The starting design is a nanobody directed at an HNH endonuclease family protein from Gammaproteobacteria.

Target sequence: MEHIFPQTPDDPYWCERFGHLNEQERRYLTHSLGNLLPLSRSKNSALQNDSFPQKVNNGTGVGYYNGSVSENEVAQNTDWTPNKILERGLELLRFMEHRWNIPLGDSEFKIRLLHADKFELKSN

Starting binder sequence: EVQLVESGGGLVQPGGSLRLSCAASGFFFVLYKMAWFRQAPGKEREFVAESAYDETPKYGASVVGRFTMSRDDSKNTVYLQMNSLRAEDTAVYYCAARRVVSSSDEYSYWGQGTLVTVSS

A model of the two together, with the target as the first chain:
Amino acid sequence: MEHIFPQTPDDPYWCERFGHLNEQERRYLTHSLGNLLPLSRSKNSALQNDSFPQKVNNGTGVGYYNGSVSENEVAQNTDWTPNKILERGLELLRFMEHRWNIPLGDSEFKIRLLHADKFELKSN
Amino acid sequence: EVQLVESGGGLVQPGGSLRLSCAASGFFFVLYKMAWFRQAPGKEREFVAESAYDETPKYGASVVGRFTMSRDDSKNTVYLQMNSLRAEDTAVYYCAARRVVSSSDEYSYWGQGTLVTVSS
Repeated sequence: MEHIFPQTPDDPYWCERFGHLNEQERRYLTHSLGNLLPLSRSKNSALQNDSFPQKVNNGTGVGYYNGSVSENEVAQNTDWTPNKILERGLELLRFMEHRWNIPLGDSEFKIRLLHADKFELKSN
Repeated sequence: EVQLVESGGGLVQPGGSLRLSCAASGFFFVLYKMAWFRQAPGKEREFVAESAYDETPKYGASVVGRFTMSRDDSKNTVYLQMNSLRAEDTAVYYCAARRVVSSSDEYSYWGQGTLVTVSS
């Protein structure tokens, strides 16, 4: 399972976008549903902790741009931010609700299910 | 800094249409319920419409069927399409925001307002 915003976010790209958050908030976002992406083991190893543009296309034919439907959908974003993680999490819950006919409630319930209500998250 | 900036107000004839916009910044838009309120001179502030992410908007009784609220979550913007306007719709229209998950139903952020005048 790929963490788009990586567990070890050493690249300045990630600090610039997530550095205003405290450690608990960054850890939450790293493990949030909207930040998880199924990848092959080899692709996951190749992309590691790279910036988002490099994860989309690293210049050698490896990236989200030429992968699964889920990878291609993520690749349509020009940037990866805390707000985008939250948006994708909610979109995935809505997809699951319809795909498996599971009632997941209104936006309040989905936000609570994602645990996004536990932290104050601010756009950069 | 949270900002809500309304635009699109103006003078319009009865029966006409107008579209208001509210651009939001400084918070994670999908975690917030957005609303429109209005206030005519000498009157109390009136609820117009509200919408959370991916929910059907709710409307005040005086505007239901005539006004349509929408959200563009990719642009952190809400709109109010106002049709079949009447003189009594003349007011300053305010954009407001509150967290969807909150211990209070009160709106905590407000824009400066945009004036809508409906006059023959």

All structures and binding outcomes here are computed, with no experiment behind them. Residues are numbered sequentially along each chain, not by an antibody scheme.

In the binder's CDR1, F28 lies against target P82, N83, L86 and L121 to S123, V30 against target L86, E87 and L90, and L31 against target L86 and I111. In CDR2, Y53 meets target L90, D54 forms a salt bridge with target R94, and E55 hydrogen-bonds to target S107 near the like-charged D106. In CDR3, V100 and V101 cover the target helix around E108 and I111. Each candidate mutates the running best, which is initially this design.

## Candidate 1

What is the predicted effect of V30R with D54W on binding?

Prediction: Negative. The binder can no longer be placed reliably, so its new contacts are unknown. Losing valine's fit against the target leucines or the salt bridge to target R94 could contribute.

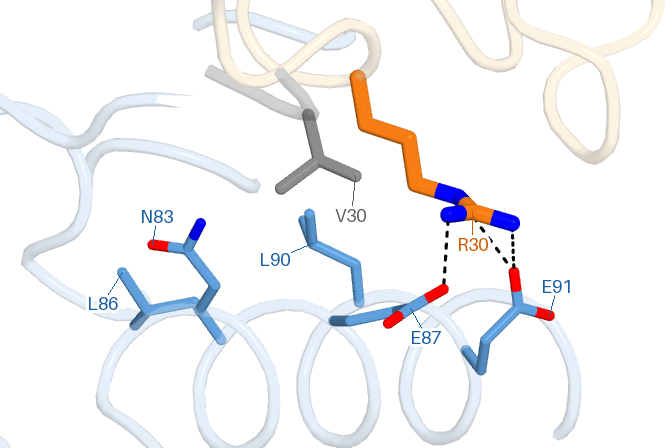
V30R near target L86, E87 and L90, with the old side chain gray, the new one orange and target residues blue. Only one of the repeated predictions is pictured each time, with dashes for its possible hydrogen bonds; the text goes by what most predictions agree on, which may be fewer bonds.

## Candidate 2

Is V30I with V101T predicted to strengthen or weaken binding?

Prediction: Neither, so the starting design stays. Binder I30 keeps valine's partners, suggesting room for another carbon. Binder T101 loses target E108 but hydrogen-bonds through its backbone to target R112, and binder R99 gains bonds to the target backbone, without net benefit.

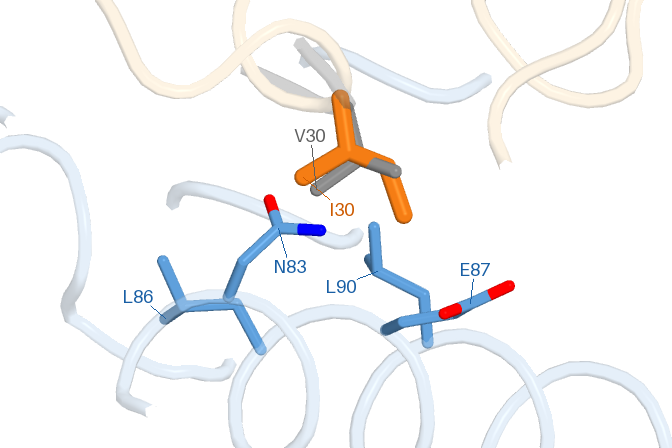
V30I beside target L86, E87 and L90.

## Candidate 3

Would you expect F27V with R99M to loosen the binder's hold?

Prediction: Yes, the modelled hold loosens. Binder F27 and R99 only graze the target's C-terminal loop beforehand, and the variant has no dependable placement, so the contacts do not explain the loss.

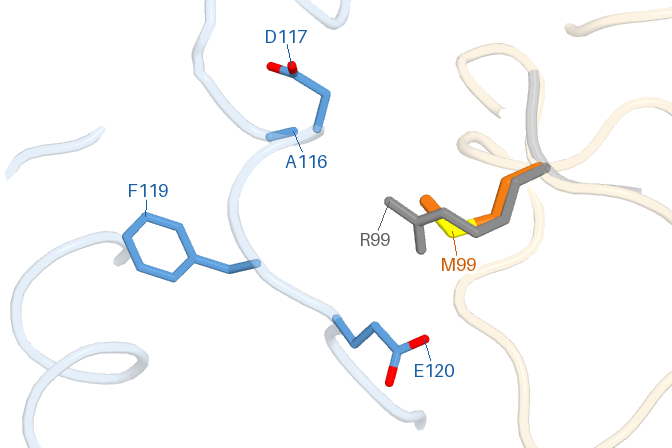
R99M near target A116, D117, F119 and E120.

## Candidate 4

Is F28W with V30Y expected to bind more tightly or more loosely than the running best?

Prediction: More loosely. No trustworthy arrangement emerges. Both original side chains touch target L86, so enlarging them together may crowd that patch.

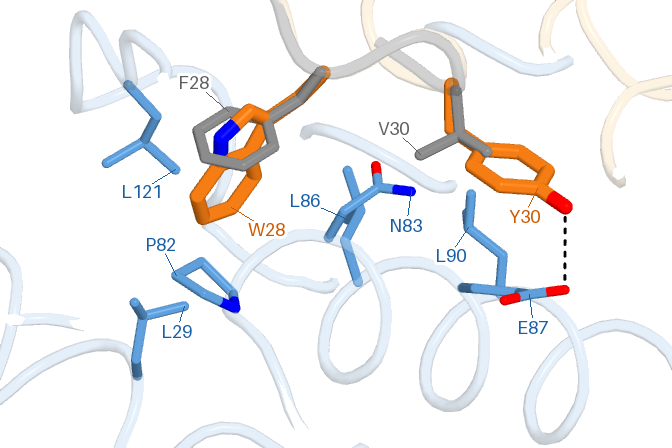
F28W and V30Y among target P82, N83, L86 and L90.

## Candidate 5

Would G26R with L31M make a stronger or weaker predicted binder?

Prediction: Neither, and the running best stands. Binder R26 merely brushes the target's tail, much as glycine does. The longer M31 keeps leucine's partners and reaches target A116, while binder F28 loses target L86, so gains and losses may cancel.

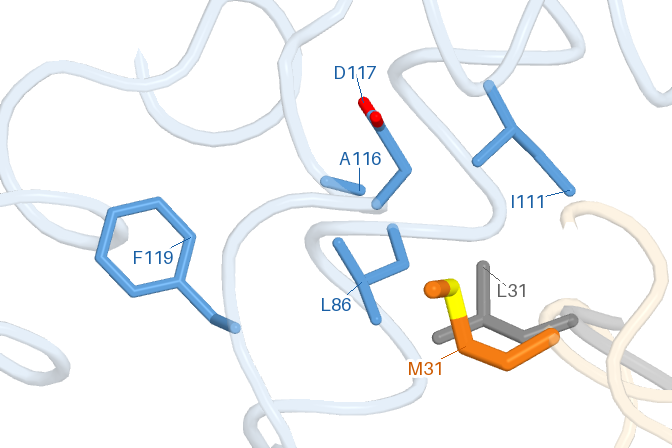
L31M beside target L86, I111 and A116.

## Candidate 6

How do G26N and V100T affect computed binding?

Prediction: Neutral, and neither is kept. Binder N26 finds no lasting partner. Binder T100 loses target S107 but still meets target E108 and I111, probably because threonine resembles valine in shape.

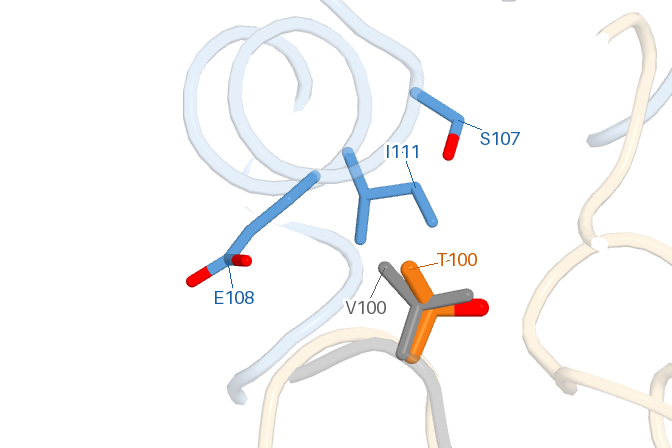
V100T beside target S107, E108 and I111.

## Candidate 7

Is L31V with A52H predicted to strengthen or weaken binding?

Prediction: Neither, so the running best remains. The shorter binder V31 draws back from target L86 and I111, while binder H52 settles against target S107, which alanine only skims. Binder Y53 also loses target L90. These shifts may offset one another.

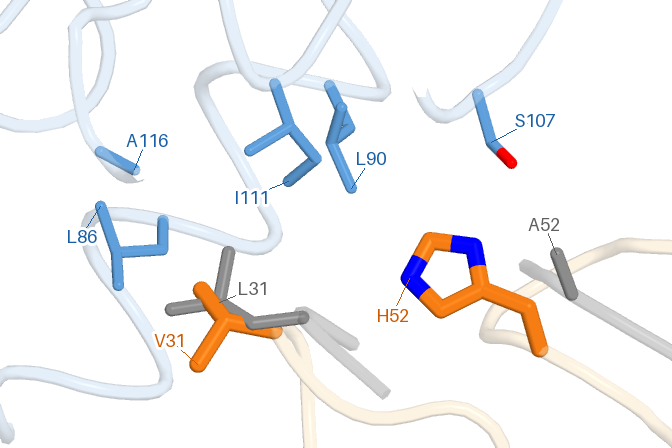
L31V and A52H with target L86, S107 and I111.

## Candidate 8

Would you expect F27D with V30E to loosen the hold?

Prediction: Yes, the computed hold loosens. The binding geometry becomes uncertain. A carboxylate at binder position 30 plausibly suits neither the target leucines nor the acidic target E87, though F27D may share the blame.

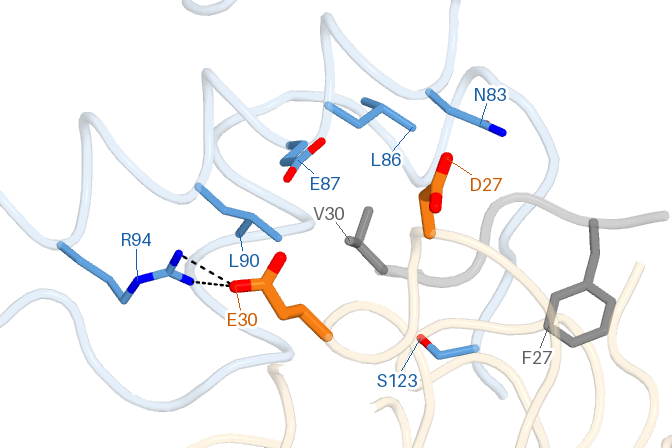
V30E and F27D near target L86, E87, L90 and S123.

## Candidate 9

Does F28Y with V100T bind more tightly or more loosely in the model?

Prediction: Far more tightly, and it becomes the running best. Binder Y28 keeps phenylalanine's contacts and adds hydrogen bonds to target H20 and the target K122 backbone, while binder T100 keeps valine's partners. Binder R99 gains bonds to the backbone of target A116 and E120, though binder E55 loses its bond to the target S107 side chain. Tyrosine's hydroxyl is a plausible contributor, but neither mutation is tested alone.

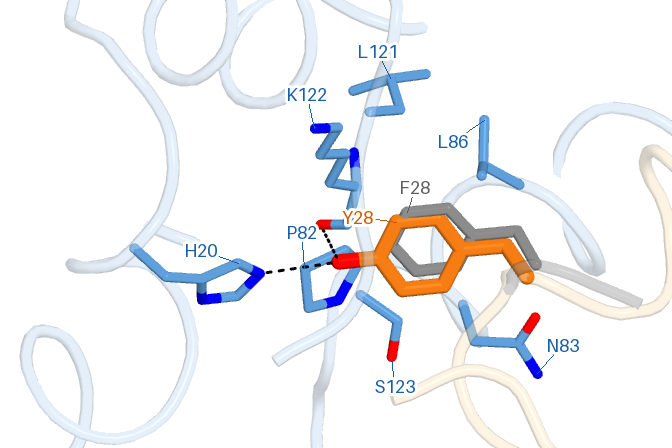
F28Y among target H20, P82, N83 and K122.

## Candidate 10

Would G26Q with Y28V make a stronger or weaker predicted binder?

Prediction: Neither, and candidate 9 stays. Binder Q26 only skims the target's tail. Binder V28 retains target P82, N83 and L86 but gives up tyrosine's hydrogen bonds and tail contacts. The contacts do not explain why this costs so little, and those bonds appear dispensable here.

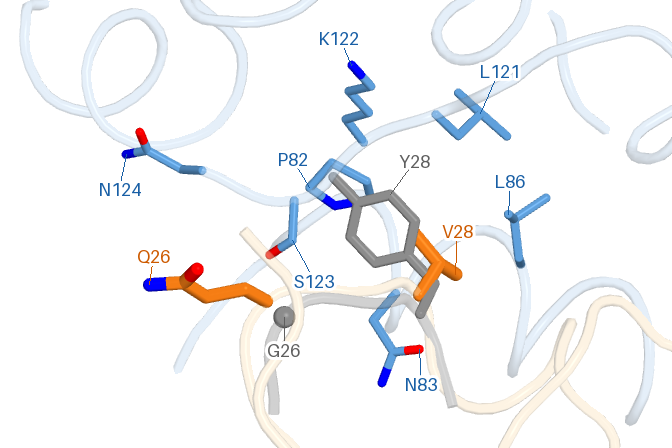
Y28V and G26Q near target P82, N83, L86 and S123.

## Candidate 11

What is the predicted effect of Y28F with V30R?

Prediction: Negative. Binder R30 gains a salt bridge to target E87, but both it and binder L31 lose target L86. Hydrogen bonds from binder positions 28 and 99 also disappear. The new charge pair apparently cannot repay these losses.

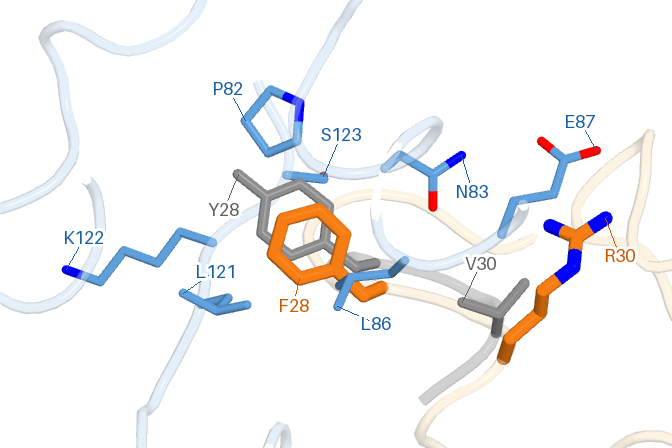
Y28F and V30R with target L86, E87 and K122.

## Candidate 12

Is Y53H with R99N predicted to strengthen or weaken binding?

Prediction: It is predicted to weaken it. Binder H53 still meets target L90, but binder N99 loses arginine's hydrogen bonds to the backbone of target A116, F119 and E120. Asparagine is probably too short, although the smaller ring at 53 may also matter.

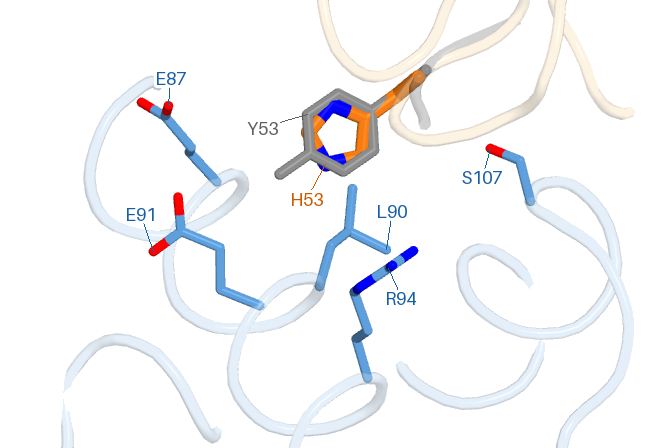
Y53H beside target E87, L90 and E91.

## Candidate 13

Would you expect E55D with Y107F to loosen the hold?

Prediction: No, the modelled hold tightens, and both mutations join the running best. Binder D55 keeps the bond to the target S107 backbone and adds one to its side chain, despite remaining near target D106. Binder position 107 has no stable target contact before or after. The shorter acid may fit better, but an indirect effect of Y107F is possible.

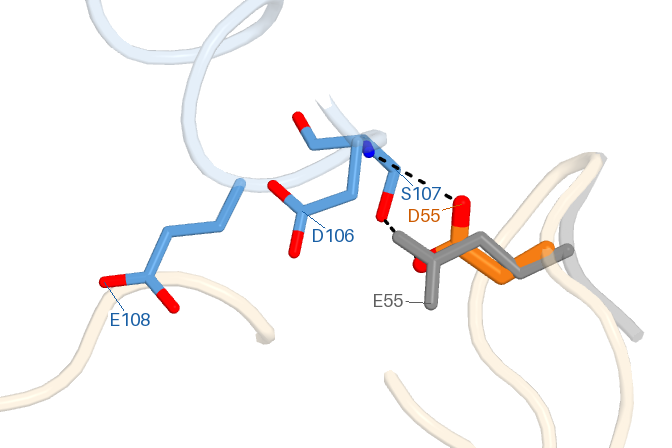
E55D beside target D106, S107 and E108.

## Candidate 14

Are Y28D, A52S and D55W together expected to give tighter or looser binding?

Prediction: Far looser. The variant has no reliable placement. Y28D puts a charge by the nonpolar target P82 and L86, and D55W replaces the small partner of target S107 with a bulky ring. Either could hurt, and the part played by A52S is unknown.

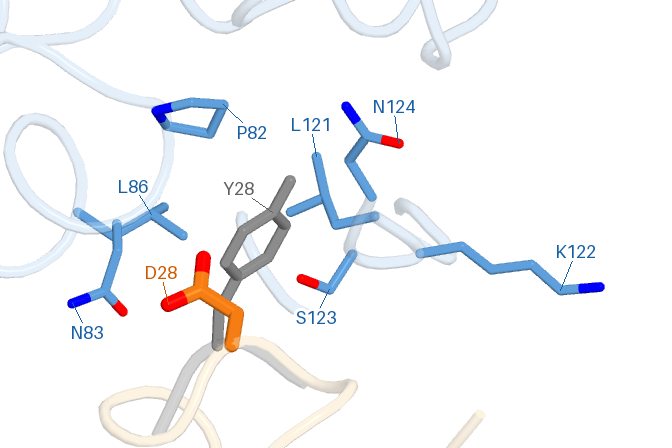
Y28D near target P82, L86 and L121, with the variant laid onto the earlier design's pose.

## Candidate 15

Would F27Y, A52P and D54W make a stronger or weaker predicted binder?

Prediction: Weaker. Binder W54 spreads over target L90, E91 and R94 in place of the salt bridge, while binder positions 27 and 52 stay peripheral. Tryptophan's bulk or proline's rigidity may strain CDR2.

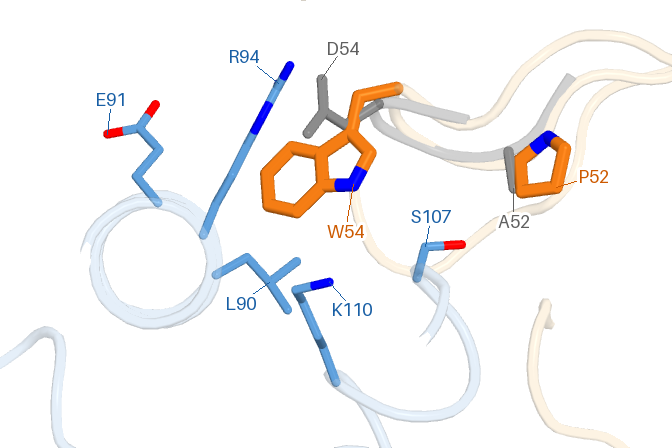
D54W and A52P near target L90, E91, R94 and S107.

## Candidate 16

How do L31Y and T100V affect computed binding?

Prediction: Negative, and strongly so. Binder Y31 keeps leucine's partners and adds target L90 and A116, while binder V100 adds target S107. These added contacts do not explain the drop.

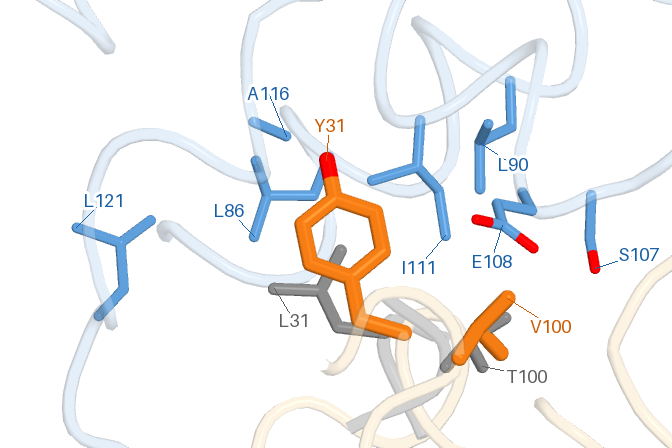
L31Y and T100V with target L86, L90, I111 and A116.

## Candidate 17

Are L31Y, D54G and T100V together predicted to strengthen or weaken binding?

Prediction: They are predicted to strengthen it, giving a new running best. Binder Y31 leaves target I111, lies against target L86, A116 and L121, and hydrogen-bonds to the target's own Y28. Binder Y53 gains a hydrogen bond to target E91, and the binder V30 backbone gains one to target N83. Losses include the salt bridge to target R94 and the bond from binder Y28 to target K122.

Only D54G separates this from candidate 16, so it accounts for the reversal in this setting. Removing that side chain may let the binder shift to accommodate its Y31.

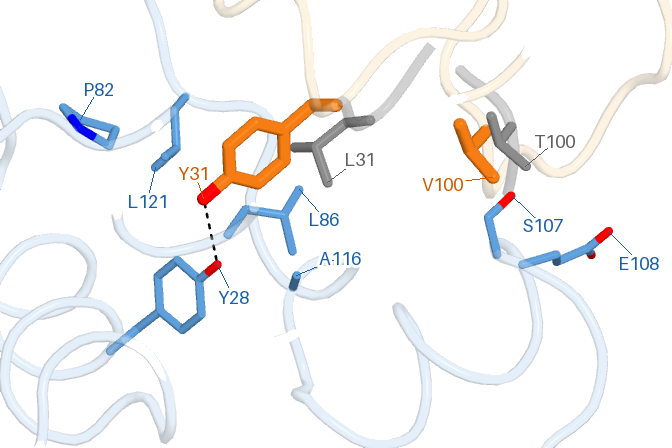
L31Y and T100V with target Y28, L86, A116 and L121.

## The overall best

Candidate 17 is the overall best, carrying F28Y, L31Y, D54G, E55D and Y107F, with position 100 back to valine. Its interface is confidently modelled, and its predicted binding is far better than the starting design's.

Final binder sequence: EVQLVESGGGLVQPGGSLRLSCAASGFYFVYYKMAWFRQAPGKEREFVAESAYGDTPKYGASVVGRFTMSRDDSKNTVYLQMNSLRAEDTAVYYCAARRVVSSSDEFSYWGQGTLVTVSS

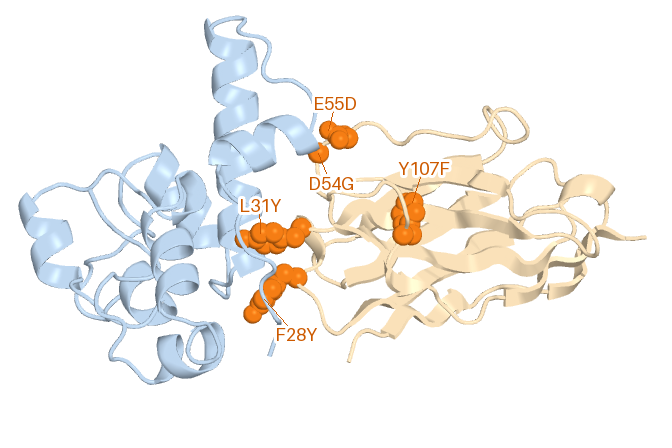
The final complex, with the target pale blue, the binder pale orange and side chains that differ from the start as orange spheres.

## What this target wants

In CDR1, the predictions favor uncharged side chains over the target surface around P82 and L86. Tyrosine suits binder position 28, though valine is tolerated alongside G26Q, and valine or isoleucine suits 30. Tyrosine at binder position 31 is favored with glycine at 54, and strongly disfavored with aspartate there.

Elsewhere they favor binder Y53 against target L90 and E91, a short acid at 55 for target S107, and a long hydrogen-bond donor, arginine, at 99 for the backbone of the target's C-terminal loop. Small branched residues at binder positions 100 and 101 suit the surface around target I111.

They disfavor combinations that put a charge or a large ring at binder position 30, aspartate at 28, or tryptophan at 28, 54 or 55, or that remove the ring at 27 or the arginine at 99. Those mutations all come with others, so each warning is tentative.